Nanobody design against a TetR-like C-terminal domain

The surface covered by this binder was a largely helical face of the TetR-like C-terminal domain-containing protein from Mammaliicoccus lentus, where aromatic and aliphatic side chains lay among polar and charged ones. The binder was a nanobody of 122 residues.

Target sequence: MEIFSNEVIKKVIIHISENIEFYHAILNLDRTSKIEERITDMILSNINYLIGENNTVYGVPDDYYLRYVSGALMSMVKYWVHDENRVSIEELVQYIVTISTRGPLSILKQLIDSKK

Starting nanobody: QVQLVESGGGSVQAGGSLRLSCAASGSIYPISAMGWYRQAPGKQRELVAAITVRGDTYYADFVKGRFTISRDNAKNTVYLQMNSLKPEDTAVYYCKALDLLDIDYGDFGSYWGQGTQVTVSS

Folding the sequences together gives this model.
């Protein structure tokens, strides 16, 4: 089982896509909404389960860790909802999974190191 | 599971007002978001207005300033006050609700009412 449940993320993205005009109206790029919090909770539920009673993840307090992950996730989703040239659901899920599993700075370092 | 019942449609002359209501049953908690779409003959269904459980409101550009959406969370009911009606507003108006039912299973409820006719004569 992956740390991110690809099944739950995909279900959420499909649901948003099926209701795209409604979500375009209610998901605000500049503000957080209660619906946004519920969606974040659904996506992160597996992570919360794995953390369990621990109060840190690799030395990071769990509240900071979860806010980082949820903020990044929802920023990508909100951008996608408002993007005129939306990538496919599969591509979006893959982008989320790639950045989340490998780390944004590690990916950037690999890019720099691969230049010839 | 959630059922939506619209009321308040009918016929009015241009410049008149109507108030639509949509009551949601089958949930003991306030529904996460509710709103209205409309569909004129030969046209695609389009979003008119939406409101969240927190009271944030959103309006389509073509109706902003003439319509007001509101809700009563205790009754799980959403209202659309429609003022300064134009013949172009003639359509079937559909209530829509979104409910996030089960976080652990990724279970979502998206529900439509059966629609209520609004007719605006010149």

Residues are numbered sequentially along each chain, not by an antibody scheme. All structures and effects described here were computational predictions for the interface, and none was measured. Each variant was built on the current lead, initially the starting nanobody, and compared with it.

Consider F108L, in CDR3. It was predicted to leave binding about the same. Leucine covered the same target residues as phenylalanine, Val12, His15 and Met42, and its backbone added a hydrogen bond to His15. The ring appeared dispensable, but the replacement was not kept.

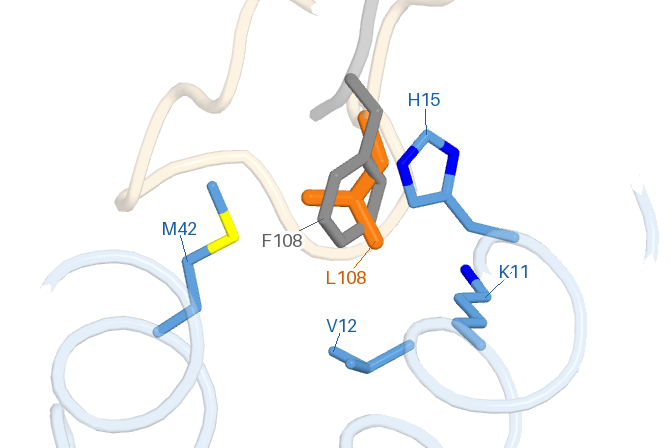
F108L near target Val12, His15 and Met42, with the old side chain in gray, the new one in orange and target residues in blue. Dashes in these pictures mark polar contacts in a single prediction; a bond that most other predictions lack is treated as absent in the text.

R54G, in CDR2, rendered the binder far more potent in the prediction. Arginine had hydrogen-bonded to the backbone of target Thr32, whereas glycine made no lasting contact, and binder Leu47 now met target Glu21. Removing a long, positive side chain near target Lys34 may have been worth more than the bond. This became the current lead.

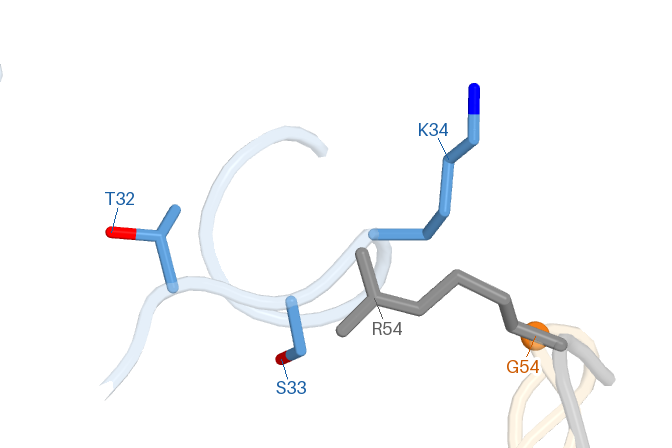
R54G beside target Thr32, Ser33 and Lys34.

As for I103L, in CDR3, predicted binding matched the current lead. Leucine kept isoleucine's contact with target Met42 and also reached Val12. These greasy isomers seemed interchangeable, and isoleucine stayed.

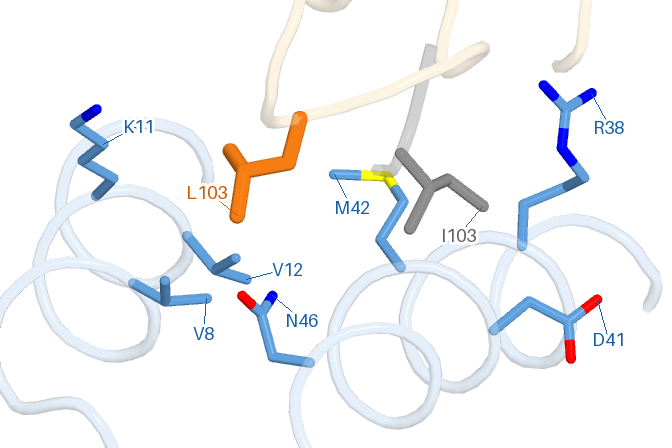
I103L with target residues including Val12 and Met42.

The S32D+L98I variant showed better predicted binding. In CDR1, serine had only grazed target Ile35 and Arg38, while aspartate formed a salt bridge with Arg38. In CDR3, isoleucine kept leucine's contacts with target Asn19, Phe22 and Tyr23 and added His15. Charge pairing, a closer nonpolar fit or both could have helped, and the pair entered the current lead.

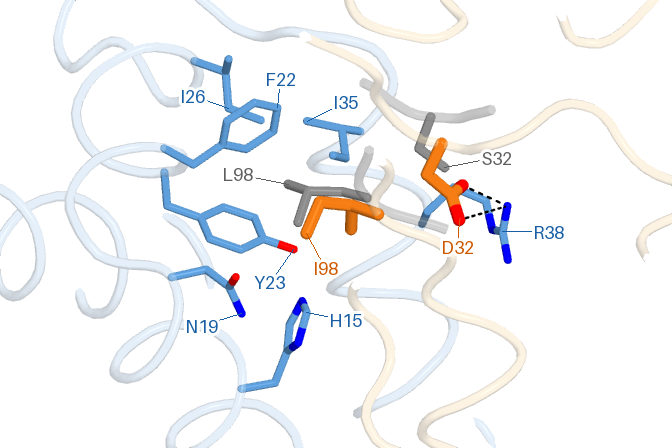
S32D+L98I with target His15, Asn19, Phe22, Tyr23 and Arg38.

Take G109L, in CDR3. It hurt predicted binding. Glycine had brushed target His15, but leucine found no stable partner, and the backbone hydrogen bond from binder Phe108 to His15 disappeared. The loop may have needed glycine's conformational freedom.

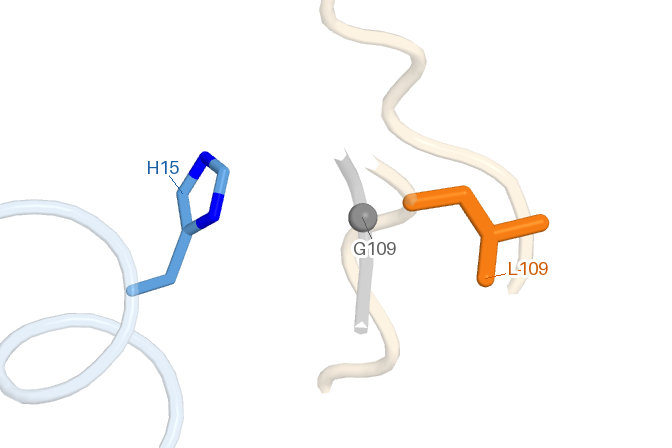
G109L near target His15.

F108Y made the binder neither more nor less potent in the model. Tyrosine preserved the backbone bond to target His15 but lost phenylalanine's contact with Glu18. New contacts elsewhere, including a salt bridge from binder Asp104 to target Lys11, brought no net gain, so the current lead stood.

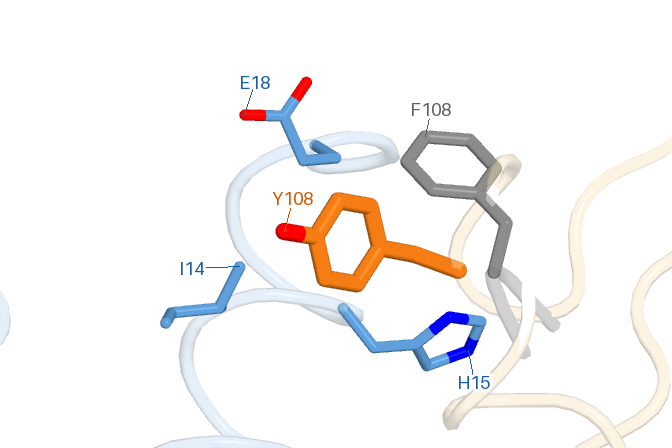
F108Y with target Ile14, His15 and Glu18.

With A33E, in CDR1, the binder was predicted to hold the target far more loosely. Glutamate lay against target Phe22, as alanine had, but binder Lys96 lost that ring and binder Thr52 lost target Ile26. A larger, charged side chain probably crowded this hydrophobic patch and paid a price for shedding water.

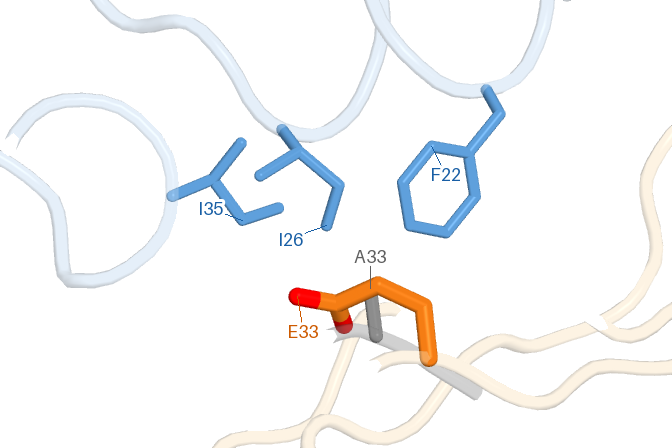
A33E among target Phe22, Ile26 and Ile35.

The D56E variant showed essentially unchanged predicted binding. In CDR2, aspartate had skimmed target Ser33 and Lys34. The longer glutamate settled against Ser33, while binder Thr52 slipped off target Ile26. The extra reach offered no net advantage and was not retained.

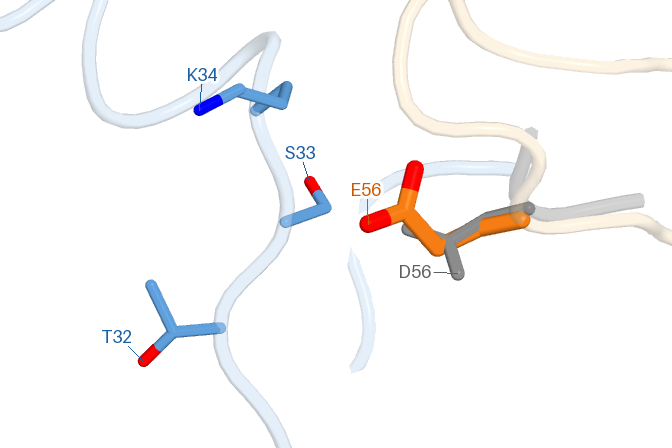
D56E beside target Thr32, Ser33 and Lys34.

Now consider T52I+L100D. It hurt predicted binding badly. In CDR2, isoleucine kept threonine's contact with target Ile26 and added Ile35. In CDR3, leucine had rested on target Arg38 and Met42, and aspartate stayed by Met42 while forming a salt bridge with Arg38. A charge on this partly greasy surface may have been costly, although the effect of T52I could not be separated out.

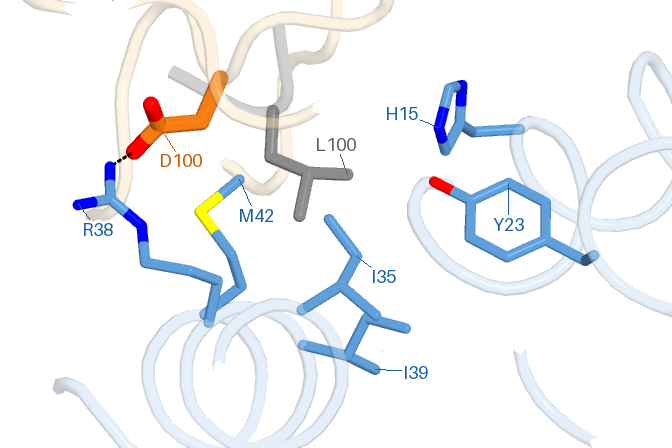
L100D with target residues including Arg38 and Met42.

D32Y rendered the binder far less potent in the prediction. Tyrosine lay against target Ile35 and Arg38 and hydrogen-bonded to the Ile35 backbone, but the salt bridge to Arg38 was gone. Binder Tyr37 also lost target Phe22. This suggested that a compact acid suited the site better than a bulky ring.

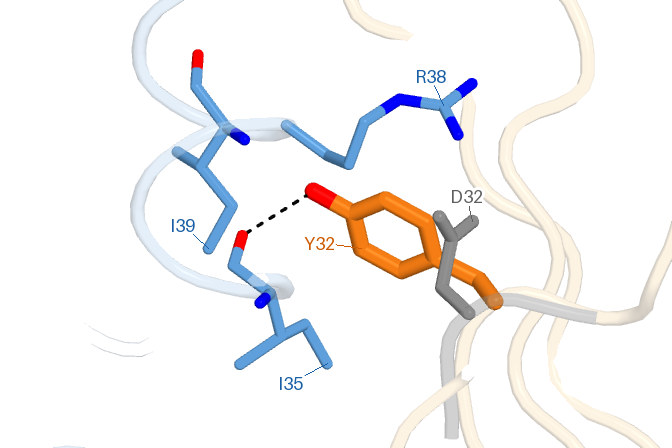
D32Y with target Ile35, Arg38 and Ile39.

As for I98P+L100R, both in CDR3, predicted binding was far looser. The old side chains had spanned the target from Phe22 and Tyr23 to Arg38 and Met42. The variant could not be placed reliably on the target, so any explanation was tentative. Proline might have distorted the loop, or arginine might have been repelled by target Arg38.

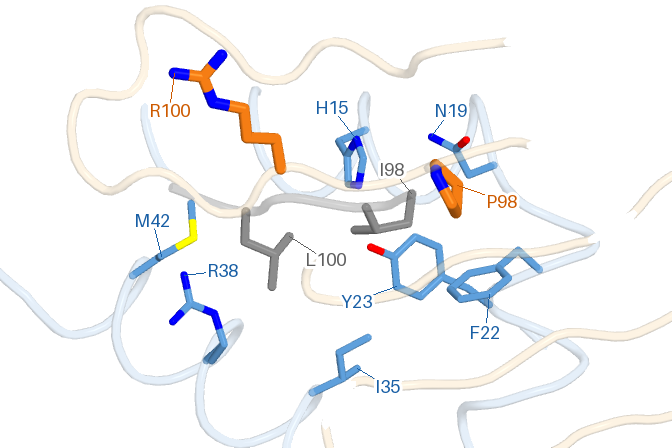
I98P+L100R with target residues including Phe22, Tyr23, Arg38 and Met42.

The Y58K+F108K variant showed about the same predicted binding. In CDR2, Lys58 kept tyrosine's contact with target Ala25. In CDR3, Lys108 lost the contact with target Glu18 but retained the backbone bond to His15, which required no particular side chain. Neither ring seemed essential, and the current lead stood.

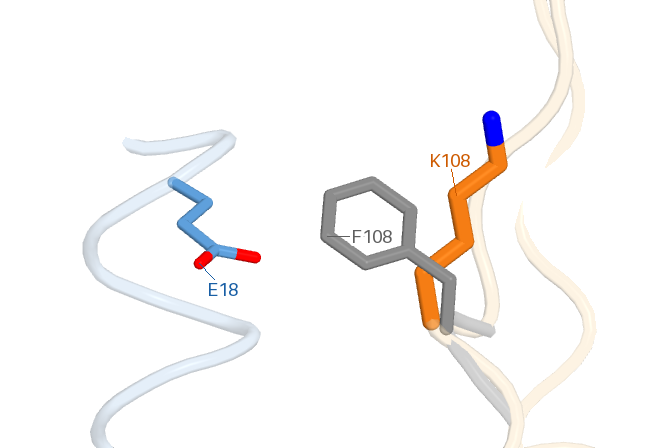
F108K near target Glu18.

Take L100W. It hurt predicted binding. Tryptophan traded leucine's nonpolar contacts with target Arg38 and Met42 for Val12 and Ile39, and hydrogen-bonded to Tyr23 and, through its backbone, to Arg38. Binder Phe108 lost its bond to target His15. The large ring may have pushed CDR3 out of a better arrangement.

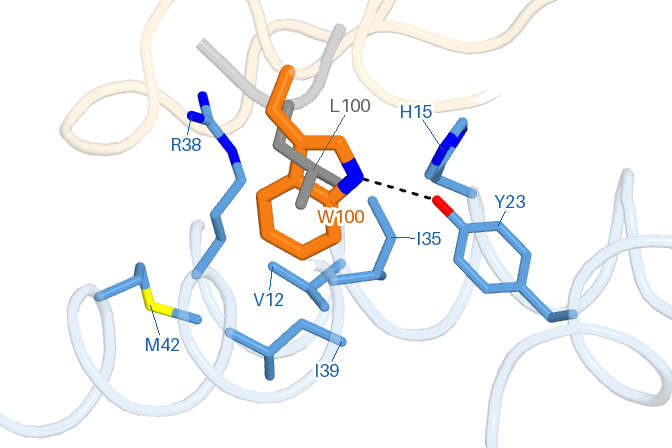
L100W among target Val12, Tyr23, Arg38, Ile39 and Met42.

Y58E left the binder less potent in the model. Glutamate still touched target Ala25 and added a hydrogen bond to Asn28 and a salt bridge with Arg31, while binder Phe108 lost its bond to target His15. These contacts did not readily explain the decline. Since lysine had been tolerated in a paired replacement, negative charge was a likelier culprit than loss of the ring.

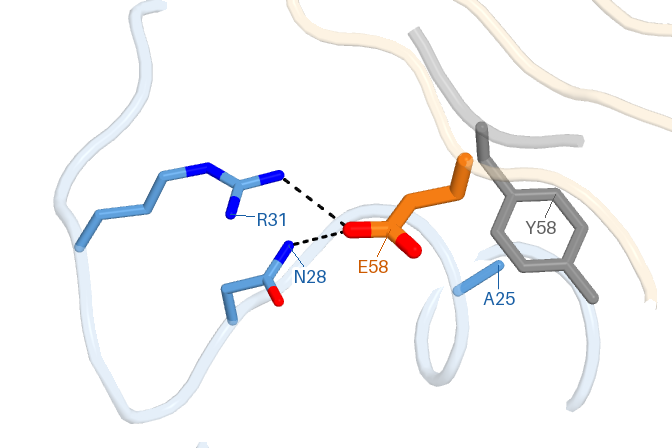
Y58E with target Ala25, Asn28 and Arg31.

With G54D+F108P, the binder was predicted to hold the target more tightly. Glycine had scarcely reached target Lys34, whereas aspartate leaned on it and hydrogen-bonded to its backbone, and binder Val53 gained contact with it too. Proline gave up the bond to target His15 and the contact with Glu18. An acid beside a lysine fitted the earlier benefit of removing arginine, but proline might also have helped by stiffening CDR3. Both were carried into the current lead.

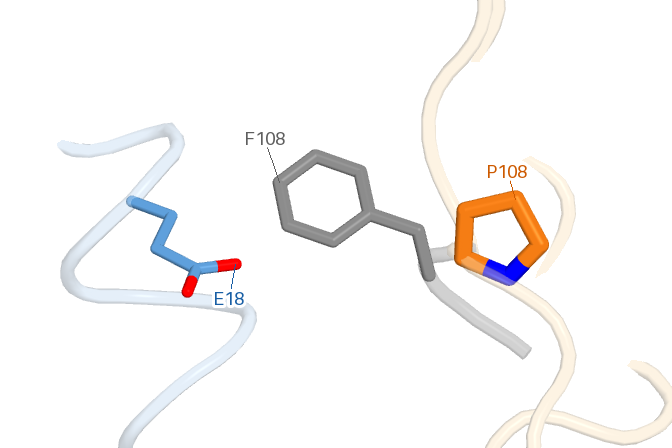
F108P near target Glu18.

The S110A variant showed unchanged predicted binding. This CDR3 serine had hydrogen-bonded to target Asn19, while alanine only grazed His15 and Asn19. The bond apparently contributed little, though serine stayed.

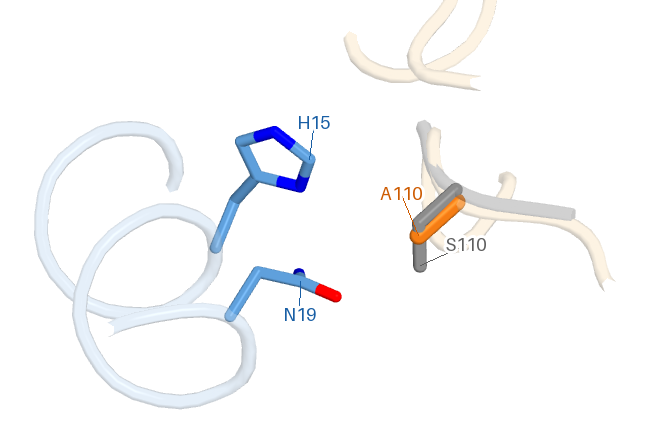
S110A near target His15 and Asn19.

Consider A33L+I98L. It hurt predicted binding. Leu33 kept alanine's contact with target Phe22 and added Ile26, while Leu98 lost isoleucine's contact with target His15. Binder Leu47 also lost target Glu21, and binder Ser110 its bond to target Asn19. Crowding at position 33 would agree with A33E, but the return to Leu98 could have shared the blame.

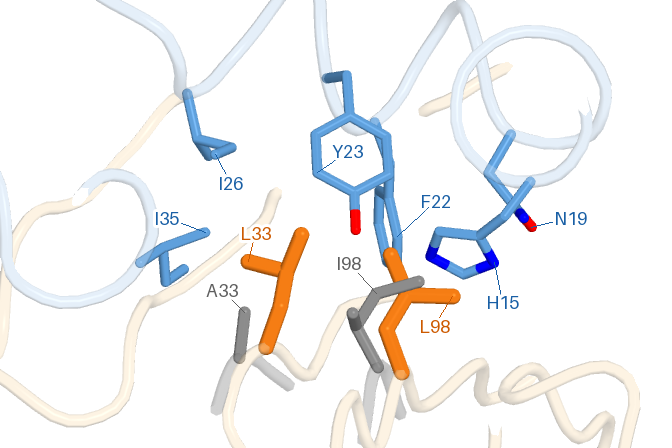
A33L+I98L with target residues including His15, Phe22 and Ile26.

Y29F+S110A left the binder's predicted potency about where it was. Neither ring at CDR1 position 29 engaged the target consistently, and Ala110 again gave up the bond to target Asn19. Both hydroxyls seemed expendable, and the pair was not kept.

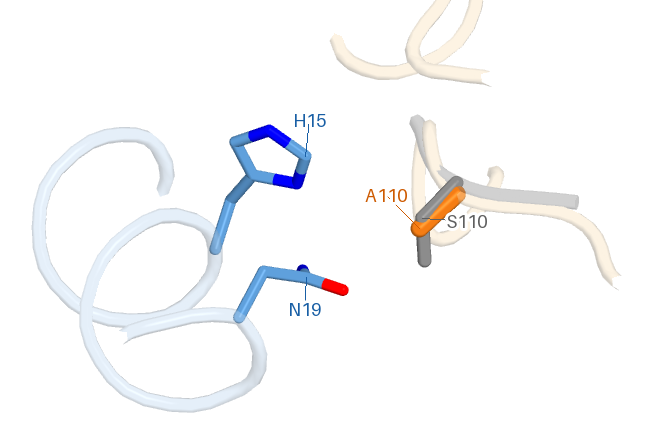
S110A beside target His15 and Asn19.

As for I103L, retried on the current lead, predicted binding was again about equal. Leucine kept target His15 and Met42 but lost Val12, and binder Lys96 gained contact with target Asn19. Isoleucine was retained.

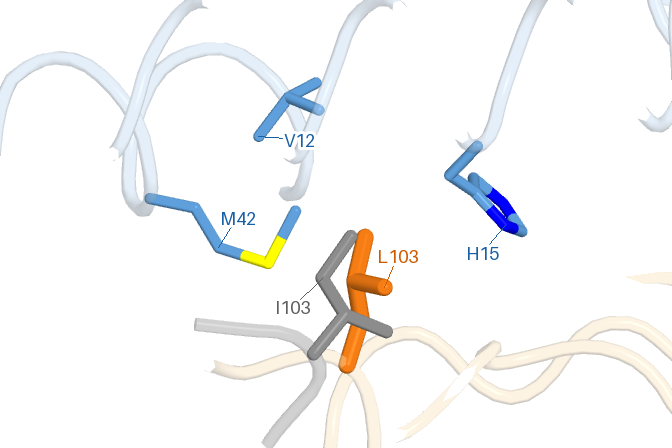
I103L with target Val12, His15 and Met42.

The best design overall was the lead established by G54D+F108P, which differed from the start by S32D+R54D+L98I+F108P. It was predicted to bind far better than the starting nanobody, with moderate confidence in the modelled interface.

Final nanobody: QVQLVESGGGSVQAGGSLRLSCAASGSIYPIDAMGWYRQAPGKQRELVAAITVDGDTYYADFVKGRFTISRDNAKNTVYLQMNSLKPEDTAVYYCKAIDLLDIDYGDPGSYWGQGTQVTVSS

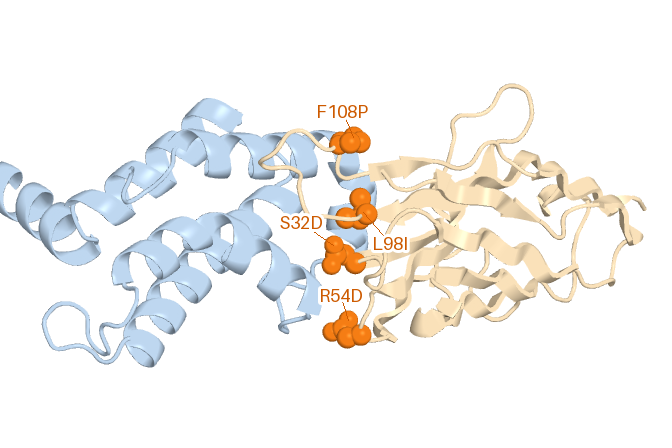
The final complex, with the target in pale blue, the binder in pale orange and side chains that differ from the start as orange spheres.

The predictions favored a binder that enclosed target Phe22, using Ala33, Lys96 and Ile98 together with framework residues Tyr37 and Leu47 and with Ala50 of CDR2. Position 33 fared best when small. Medium-sized aliphatic side chains at binder positions 98, 100 and 103 suited the target surface formed by Val12, His15, Tyr23 and Met42. Around this core, the predictions favored aspartate at binder position 32, facing target Arg38, and glycine or aspartate at 54, beside target Lys34. Binder position 108 accepted varied side chains, and 110 did not need its hydroxyl.

The predictions argued against arginine at binder position 54, glutamate at 33 or 58, tyrosine at 32, tryptophan at 100 and leucine in place of Gly109. Charge at 100 and proline at 98 were also suspect, though tested only in pairs. Extra hydrogen bonds and salt bridges did not guarantee better predicted binding, and were best sought without disturbing the hydrophobic core.